Biochemist: The target is a MalT-like TPR region domain-containing protein from Bradyrhizobium canariense, possibly just one domain of it.

Target sequence: MEQARLAIAASSEIRDRWCLPRIHTICGRILQSLGEIDAAEANLRMAVDIAAAQSAKGAQLQAASSLGRLWLGQGKPQQAREMLAPVYCWFTEGFETRDLKMAKVLLDELSA

Starting 74-residue minibinder: HSRKRLIKGLKYFLKVVQTSELGARFPAMFEILEKILEKVEDYDENDDVLEEIEDDLSELIAIIKAPVKAEKLQ

A model of the two together, with the target as the first chain:
């Protein structure tokens, strides 16, 4: 009984960890919309780092795109481009998806 | 009215986090939601921004609630 309970708890903890990049991305976007820029950046940096550690490239792209837009709004387009471009360039397919289309739009804005 | 609806939803979800295992699984979540509620209560401008926040909040809630229900034997 104890081992089954521990296995269930461990399974939930693993699932919670792979959700963390998305959670932090969403929290960061909400905080940015409310003008809480420092807290927004902290959440988005965390989301990028966790997604990278998990090799979750889709989640990494979503977090990096949000962080890049935040940095663009701070007048830091070079920093945003240097962070986002390598993440975008990892992909070799799926360019019809919304995430990759929006990331390309942002990269073009960062290069203007 | 968009602000009142969002405040109502945030207060409800804060109560859910406090009264369930969700708070223990995501320990920073309560503090983040409290900060969001505080700022929404002071926000009195663009309805488009509030609508975006409602959409984001709904997605956040779905993520937090779903992993436990989908896989746990309960």
């Amino acid at each position: 009984m104890e081992q089954a309970r521990l296995a269930i708890a461990a399974s939930s903890e693993i699932r919670d960890r792979w959700c963390l990049p998305r959670i932090h991305t969403i929290c960061g976007r909400i905080l940015q919309s409310l003008g809480e820029i420092d807290a927004a950046e902290a959440n988005l940096r965390m989301a990028v780092d966790i997604a990278a550690a998990q090799s979750a490239k889709g989640a990494q792209l979503q977090a990096a795109s949000s962080l890049g837009r935040l940095w663009l709004g701070q007048g830091k387009p070079q920093q945003a481009r240097e962070m986002l471009a390598p993440v975008y360039c990892w992909f070799t397919e799926g360019f019809e998806t919304r995430d990759l289309k929006m990331a390309k739009v942002l990269l073009d804005e960062l290069s203007a | 009215h968009s602000r009142k609806r969002l405040i109502k939803g945030l207060k409800y979800f804060l109560k859910v986090v406090q009264t369930s295992e969700l708070g223990a699984r995501f320990p920073a979540m309560f503090e983040i939601l409290e900060k969001i509620l505080e700022k929404v209560e002071d926000y009195d401008e663009n309805d488009d921004v509030l609508e975006e926040i409602e959409d984001d909040l709904s997605e956040l809630i779905a993520i937090i609630k779903a992993p436990v229900k989908a896989e746990k034997l309960q």

Where is the site?

Structural biologist: On a mostly helical surface, where the target's Leu20, Ile23, Ile26, Ile30 and Leu34 lie among the charged Asp16, Arg22, Arg29 and Glu36. All structures and binding effects here are computed estimates, not measurements.

Biochemist: Take the binder mutant p.Arg25Tyr + p.Glu59Tyr. Arg25 forms a salt bridge with target Asp16, and Glu59 with target Arg22 and Arg29. Gain or loss?

Structural biologist: A predicted loss against the start, our baseline. Tyr25 meets target Leu20, and Tyr59 target Arg22 and Ile26, but that packing probably cannot repay the lost charge pairing.

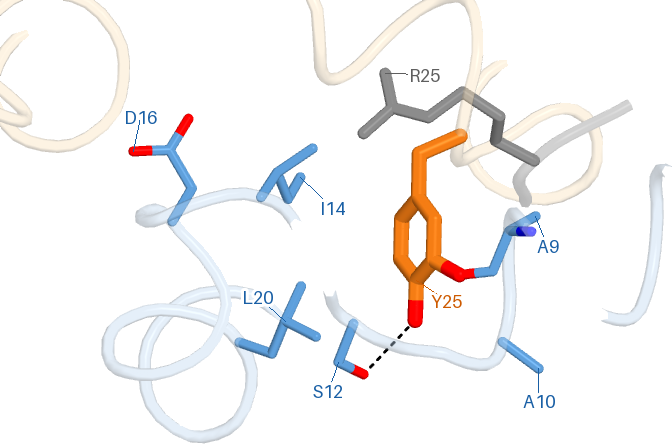
Mutation p.Arg25Tyr near target Asp16 and Leu20, with the old side chain gray, the new orange and target residues blue. Dashes in these pictures mark polar contacts in a single prediction; a bond that most other predictions lack is treated as absent in the text.

Biochemist: In p.Ile36Tyr + p.Asp56Ser, both original residues touch target Ile30, and Asp56 pairs with target Arg29. Does it bind more or less avidly?

Structural biologist: Far less avidly, the prediction suggests, with no reliable placement. Tyrosine may crowd Ile30, while serine offers little to pack with.

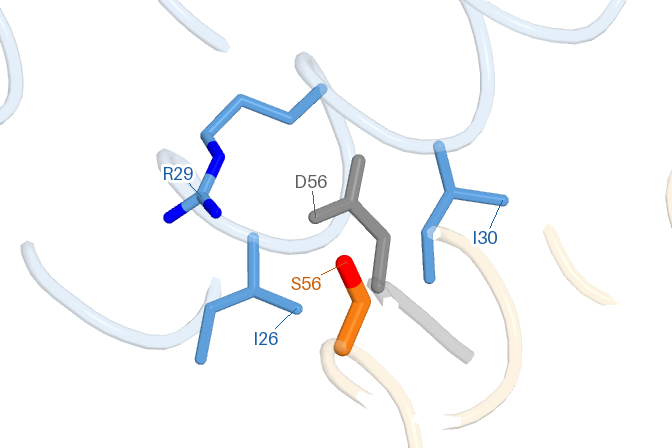
Mutation p.Asp56Ser beside target Ile26, Arg29 and Ile30.

Biochemist: Evaluate p.Leu14Ile + p.Asp56Leu + p.Pro67Tyr. Leu14 has no stable contact, Asp56 has that salt bridge, and Pro67 makes a backbone hydrogen bond to target Arg15.

Structural biologist: Predicted affinity increases, making this the baseline. Ile14 stays off the interface, Leu56 lies against target Arg29 and Ile30, and Tyr67 against target Arg15 and Cys19. Arginine's stem is greasy, so leucine can pack there. Extra nonpolar contact plausibly helps, though no mutation earns sole credit.

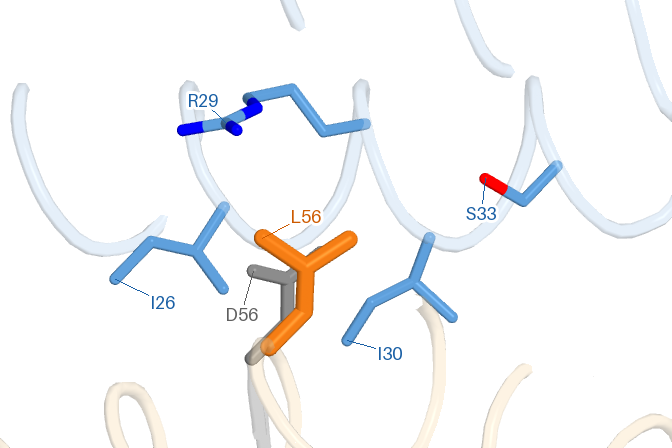
Mutation p.Asp56Leu among target Ile26, Arg29, Ile30 and Ser33.

Biochemist: Is p.Phe26Met + p.Val40Pro + p.Ile63Glu neutral? Phe26 covers target Asp16 and Leu20, Val40 grazes target Leu34, and Ile63 touches target Trp18, Ile23 and Ile26.

Structural biologist: No, it is predicted to be severely detrimental, with no trustworthy docking. Proline may disrupt the third helix, and glutamate would bring charge into a hydrophobic patch.

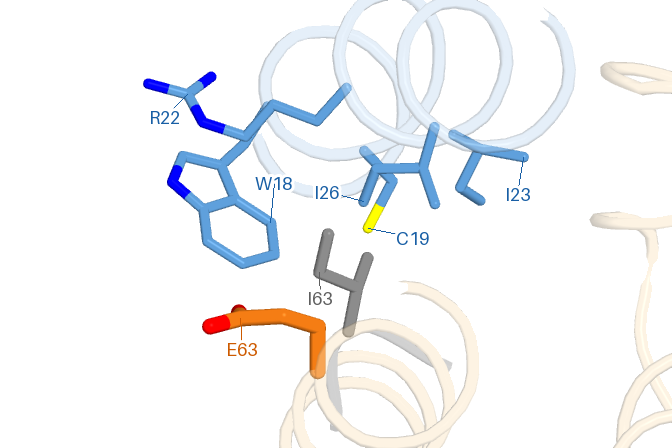
Mutation p.Ile63Glu laid onto the baseline pose, near target Trp18, Ile23 and Ile26.

Biochemist: Is p.Tyr67Val + p.Gln74Asn a gain or a loss? Tyr67 rests on target Arg15 and Cys19, while Gln74 touches target Ile8 and hydrogen-bonds to target Ser11.

Structural biologist: A large predicted loss. The binder sits differently, and neither new residue holds a contact. Perhaps the shorter side chains cannot reach.

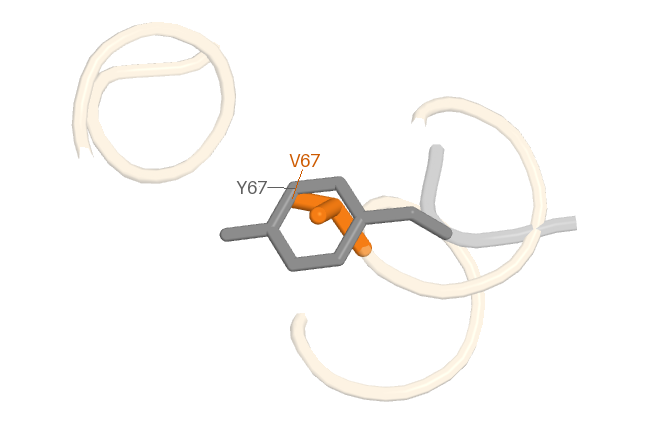
Mutation p.Tyr67Val, with the old binder laid onto the new pose.

Biochemist: With p.Leu22Tyr + p.Ile63Thr + p.Gln74Glu, is binding more or less avid? Leu22 brushes target Asp16 and Leu20, while Ile63 and Gln74 have the contacts just described.

Structural biologist: Much less avid, by prediction. The pose changes, and none of the replacements engages the target. Threonine's hydroxyl may suit the greasy patch poorly, but the other mutations could matter too.

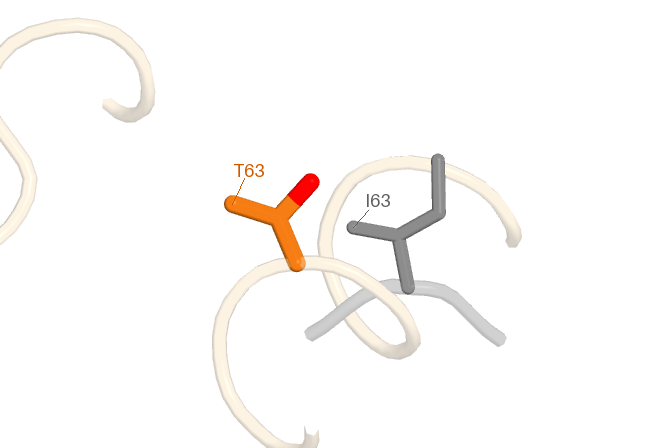
Mutation p.Ile63Thr, with the old binder laid onto the new pose.

Biochemist: Assess p.Met29Ile + p.Ser58Asp + p.Leu73Asn. Only Met29 has steady contacts, with target Ile23 and His24.

Structural biologist: Computed affinity decreases. The binder adopts another pose, with all three positions disengaged. Branched isoleucine may fit less well than flexible methionine.

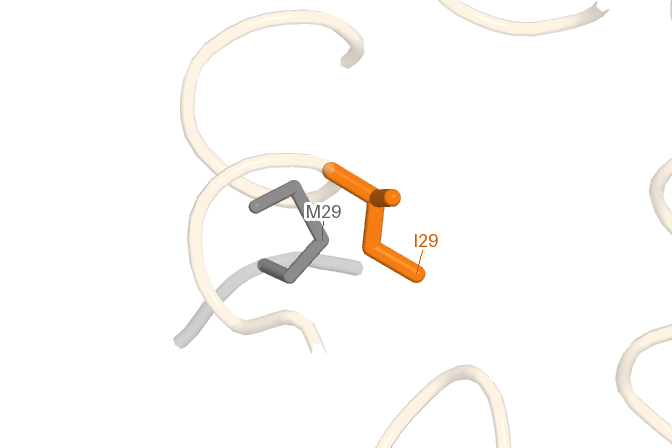
Mutation p.Met29Ile, with the old binder laid onto the new pose.

Biochemist: Is p.Gln18Ala + p.Lys39Arg neutral? Gln18 has no regular partner, while Lys39 lies on target Leu34 and pairs with target Glu36.

Structural biologist: Yes, about neutral in the prediction, so the baseline stands. Ala18 remains uninvolved. Arg39 keeps both contacts and adds a hydrogen bond to that leucine's backbone. Either long, positive side chain seems to serve.

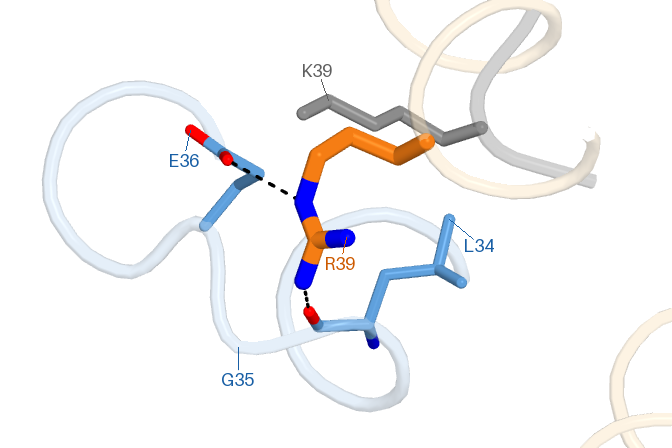
Mutation p.Lys39Arg beside target Leu34, Gly35 and Glu36.

Biochemist: Gain or loss for p.Leu56Lys + p.Glu71Asp? Leu56 contacts target Arg29 and Ile30, and Glu71 skims target Arg15.

Structural biologist: A modelled loss. Lys56 keeps the packing but brings positive charge close to that Arg29, so repulsion is a likely cause. Asp71 finds no lasting partner.

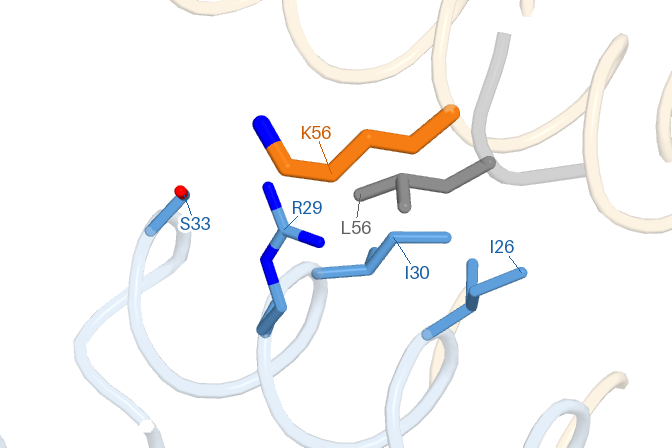
Mutation p.Leu56Lys near target Ile26, Arg29, Ile30 and Ser33.

Biochemist: Does p.Tyr67Val + p.Glu71Arg + p.Gln74Asn bind more or less avidly? The original residues sit along target Ile8, Ser11, Arg15 and Cys19.

Structural biologist: Far less avidly than the baseline, the prediction says. The pose shifts and all three lose contact. Adding Arg71 does not rescue the earlier pair of mutations.

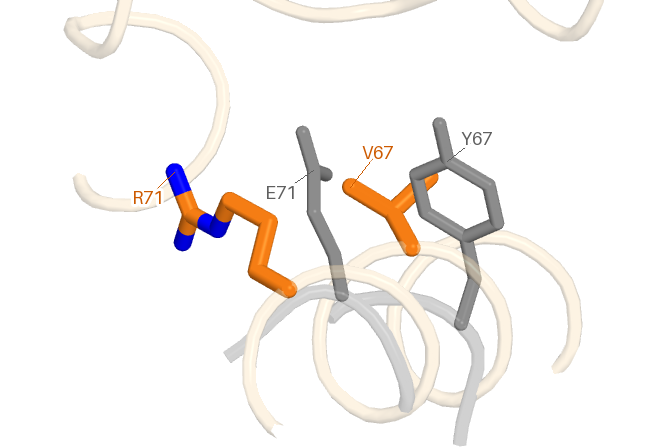
Mutations p.Tyr67Val + p.Glu71Arg, with the old binder laid onto the new pose.

Biochemist: Evaluate p.Ser20Ala + p.Ile63Val. Ser20 makes no steady contact, and Ile63 touches target Trp18, Ile23 and Ile26.

Structural biologist: Predicted affinity rises, and this becomes the baseline. Ala20 has no partner either, while Val63 meets target Cys19 and Arg22. Binder Phe26 gains target Arg17, Cys19 and Ile23, although binder Arg25 loses its salt bridge and Met29 its packing. Valine, smaller yet still nonpolar, may let the binder settle differently, but alanine could also help by stabilizing its helix.

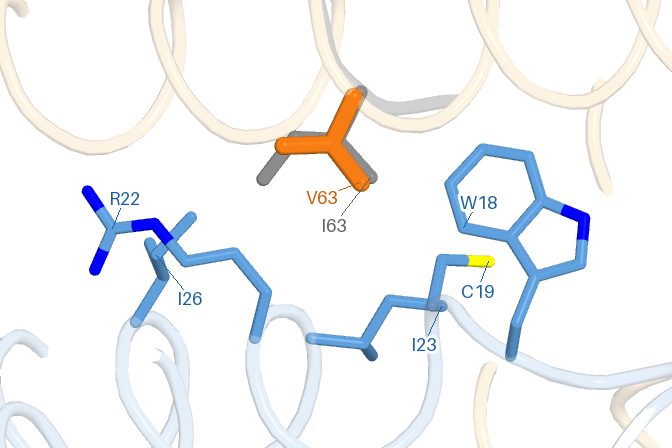
Mutation p.Ile63Val among target Trp18, Cys19, Arg22, Ile23 and Ile26.

Biochemist: Is p.Arg25Met + p.Val49Ile + p.Leu60Met neutral? Arg25 now only grazes target Asp16 and Arg17, Val49 touches target Ser33, and Leu60 sits on target Ile23 and Ile26.

Structural biologist: No, it is predicted to be very detrimental, leaving the placement uncertain. Side-chain shape may matter at 49 or 60, since both swaps preserve hydrophobicity.

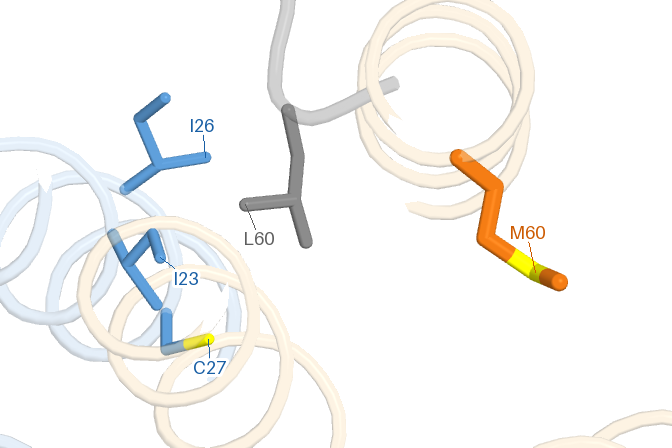
Mutation p.Leu60Met laid onto the baseline pose, near target Ile23, Ile26 and Cys27.

Biochemist: Gain or loss for p.Arg3Pro + p.Gln18Ala + p.Glu54Lys? None of these positions steadily touches the target.

Structural biologist: A large computed loss, with no convincing pose. Contacts don't explain it. Ala18 appeared in a neutral mutant, so I suspect proline in the first helix or the charge reversal.

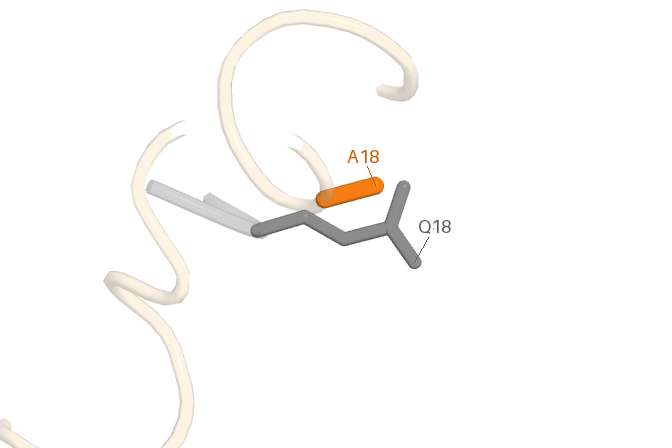
Mutation p.Gln18Ala laid onto the baseline pose.

Biochemist: Is p.Phe26His + p.Lys39Met + p.Val40Leu more or less avid? Phe26 nestles among target Arg17, Cys19, Leu20 and Ile23. Lys39 pairs with target Glu36 and, like Val40, touches target Leu34.

Structural biologist: Much less avid, as modelled, and no dependable complex emerges. Histidine is more polar than phenylalanine, and methionine cannot form the salt bridge. Either could hurt.

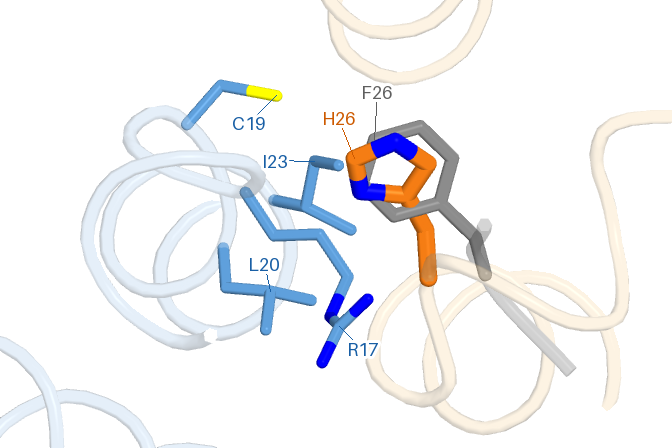
Mutation p.Phe26His laid onto the baseline pose, among target Arg17, Cys19, Leu20 and Ile23.

Biochemist: Assess p.Phe26Ile + p.Glu59Asp + p.Leu60Lys. Phe26 has those same partners, Glu59 pairs with target Arg22, and Leu60 covers target Ile23 and Ile26.

Structural biologist: Predicted affinity falls sharply, with no credible docking. Lysine would bury a charge, aspartate shortens the reach to the arginine, and isoleucine lacks the flat ring. All may contribute.

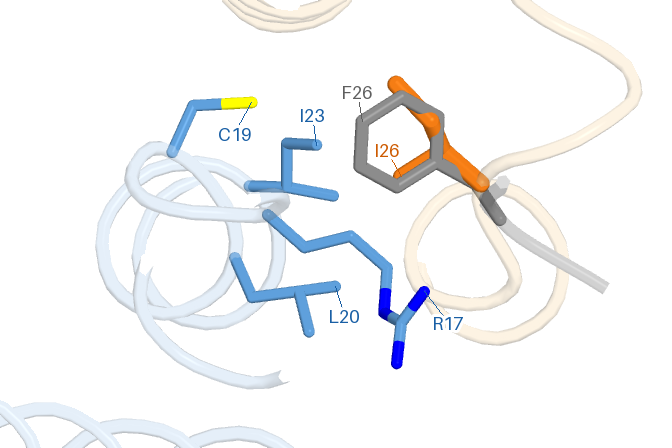
Mutation p.Phe26Ile laid onto the baseline pose, among target Arg17, Cys19, Leu20 and Ile23.

Biochemist: Is p.Arg25Phe + p.Glu52Leu + p.Leu56Phe neutral? Arg25 brushes target Asp16 and Arg17, Glu52 hydrogen-bonds to target Ser33, and Leu56 contacts target Ile26, Arg29 and Ile30.

Structural biologist: No, it is strongly detrimental in the prediction, which cannot place it reliably. Leu52 cannot make that side-chain hydrogen bond, and phenylalanine may be too bulky at 56.

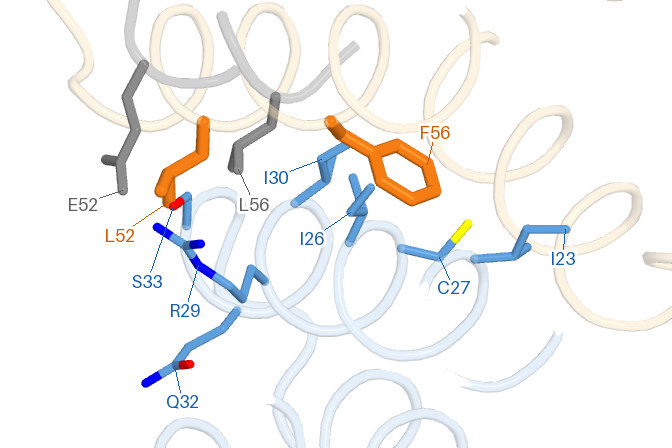
Mutations p.Glu52Leu + p.Leu56Phe laid onto the baseline pose, near target Ile26, Arg29, Ile30 and Ser33.

Biochemist: Which design is best overall?

Structural biologist: The one carrying p.Leu14Ile + p.Ser20Ala + p.Asp56Leu + p.Ile63Val + p.Pro67Tyr. Its predicted binding is far better than the start's, with a confidently modelled interface.

Final sequence: HSRKRLIKGLKYFIKVVQTAELGARFPAMFEILEKILEKVEDYDENDDVLEEIEDLLSELIAVIKAYVKAEKLQ

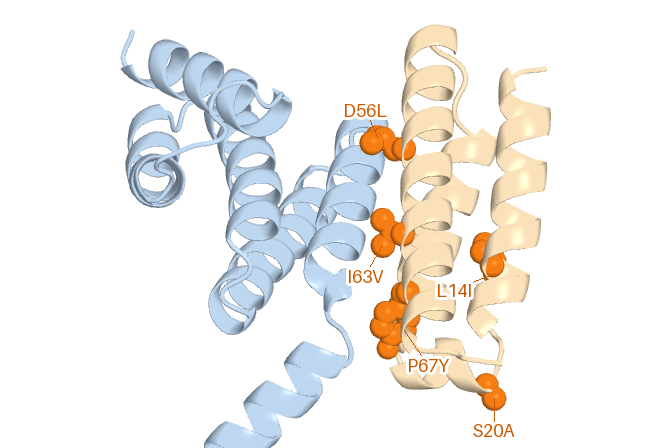
The final complex, with the target pale blue, the binder pale orange and side chains differing from the start as orange spheres.

Biochemist: So what does this target want from a binder?

Structural biologist: The predictions favor aliphatic side chains on the binder's third and fourth helices. Ile32, Ile36, Val40, Ile53, Leu56, Leu60, Val63 and Ile64 cover the target's strip from Cys19 to Leu34. Two aromatic residues hold one end: Phe26 against target Leu20 and Ile23, and Tyr67 against target Trp18 and Cys19, hydrogen-bonded to the backbone of target Asp16.

At the rim, they favor complementary polar groups: binder Lys35 and a lysine or arginine at 39 for target Glu36, Glu59 for target Arg22, Glu52 for target Ser33, and Glu71 for target Trp18.

Since mutations always come in groups, the cautions are inferences. The predictions argue against replacing Phe26, shrinking Tyr67, putting prolines into helices, using polar side chains at 60 or 63, and placing positive charge or a bulky ring at 56.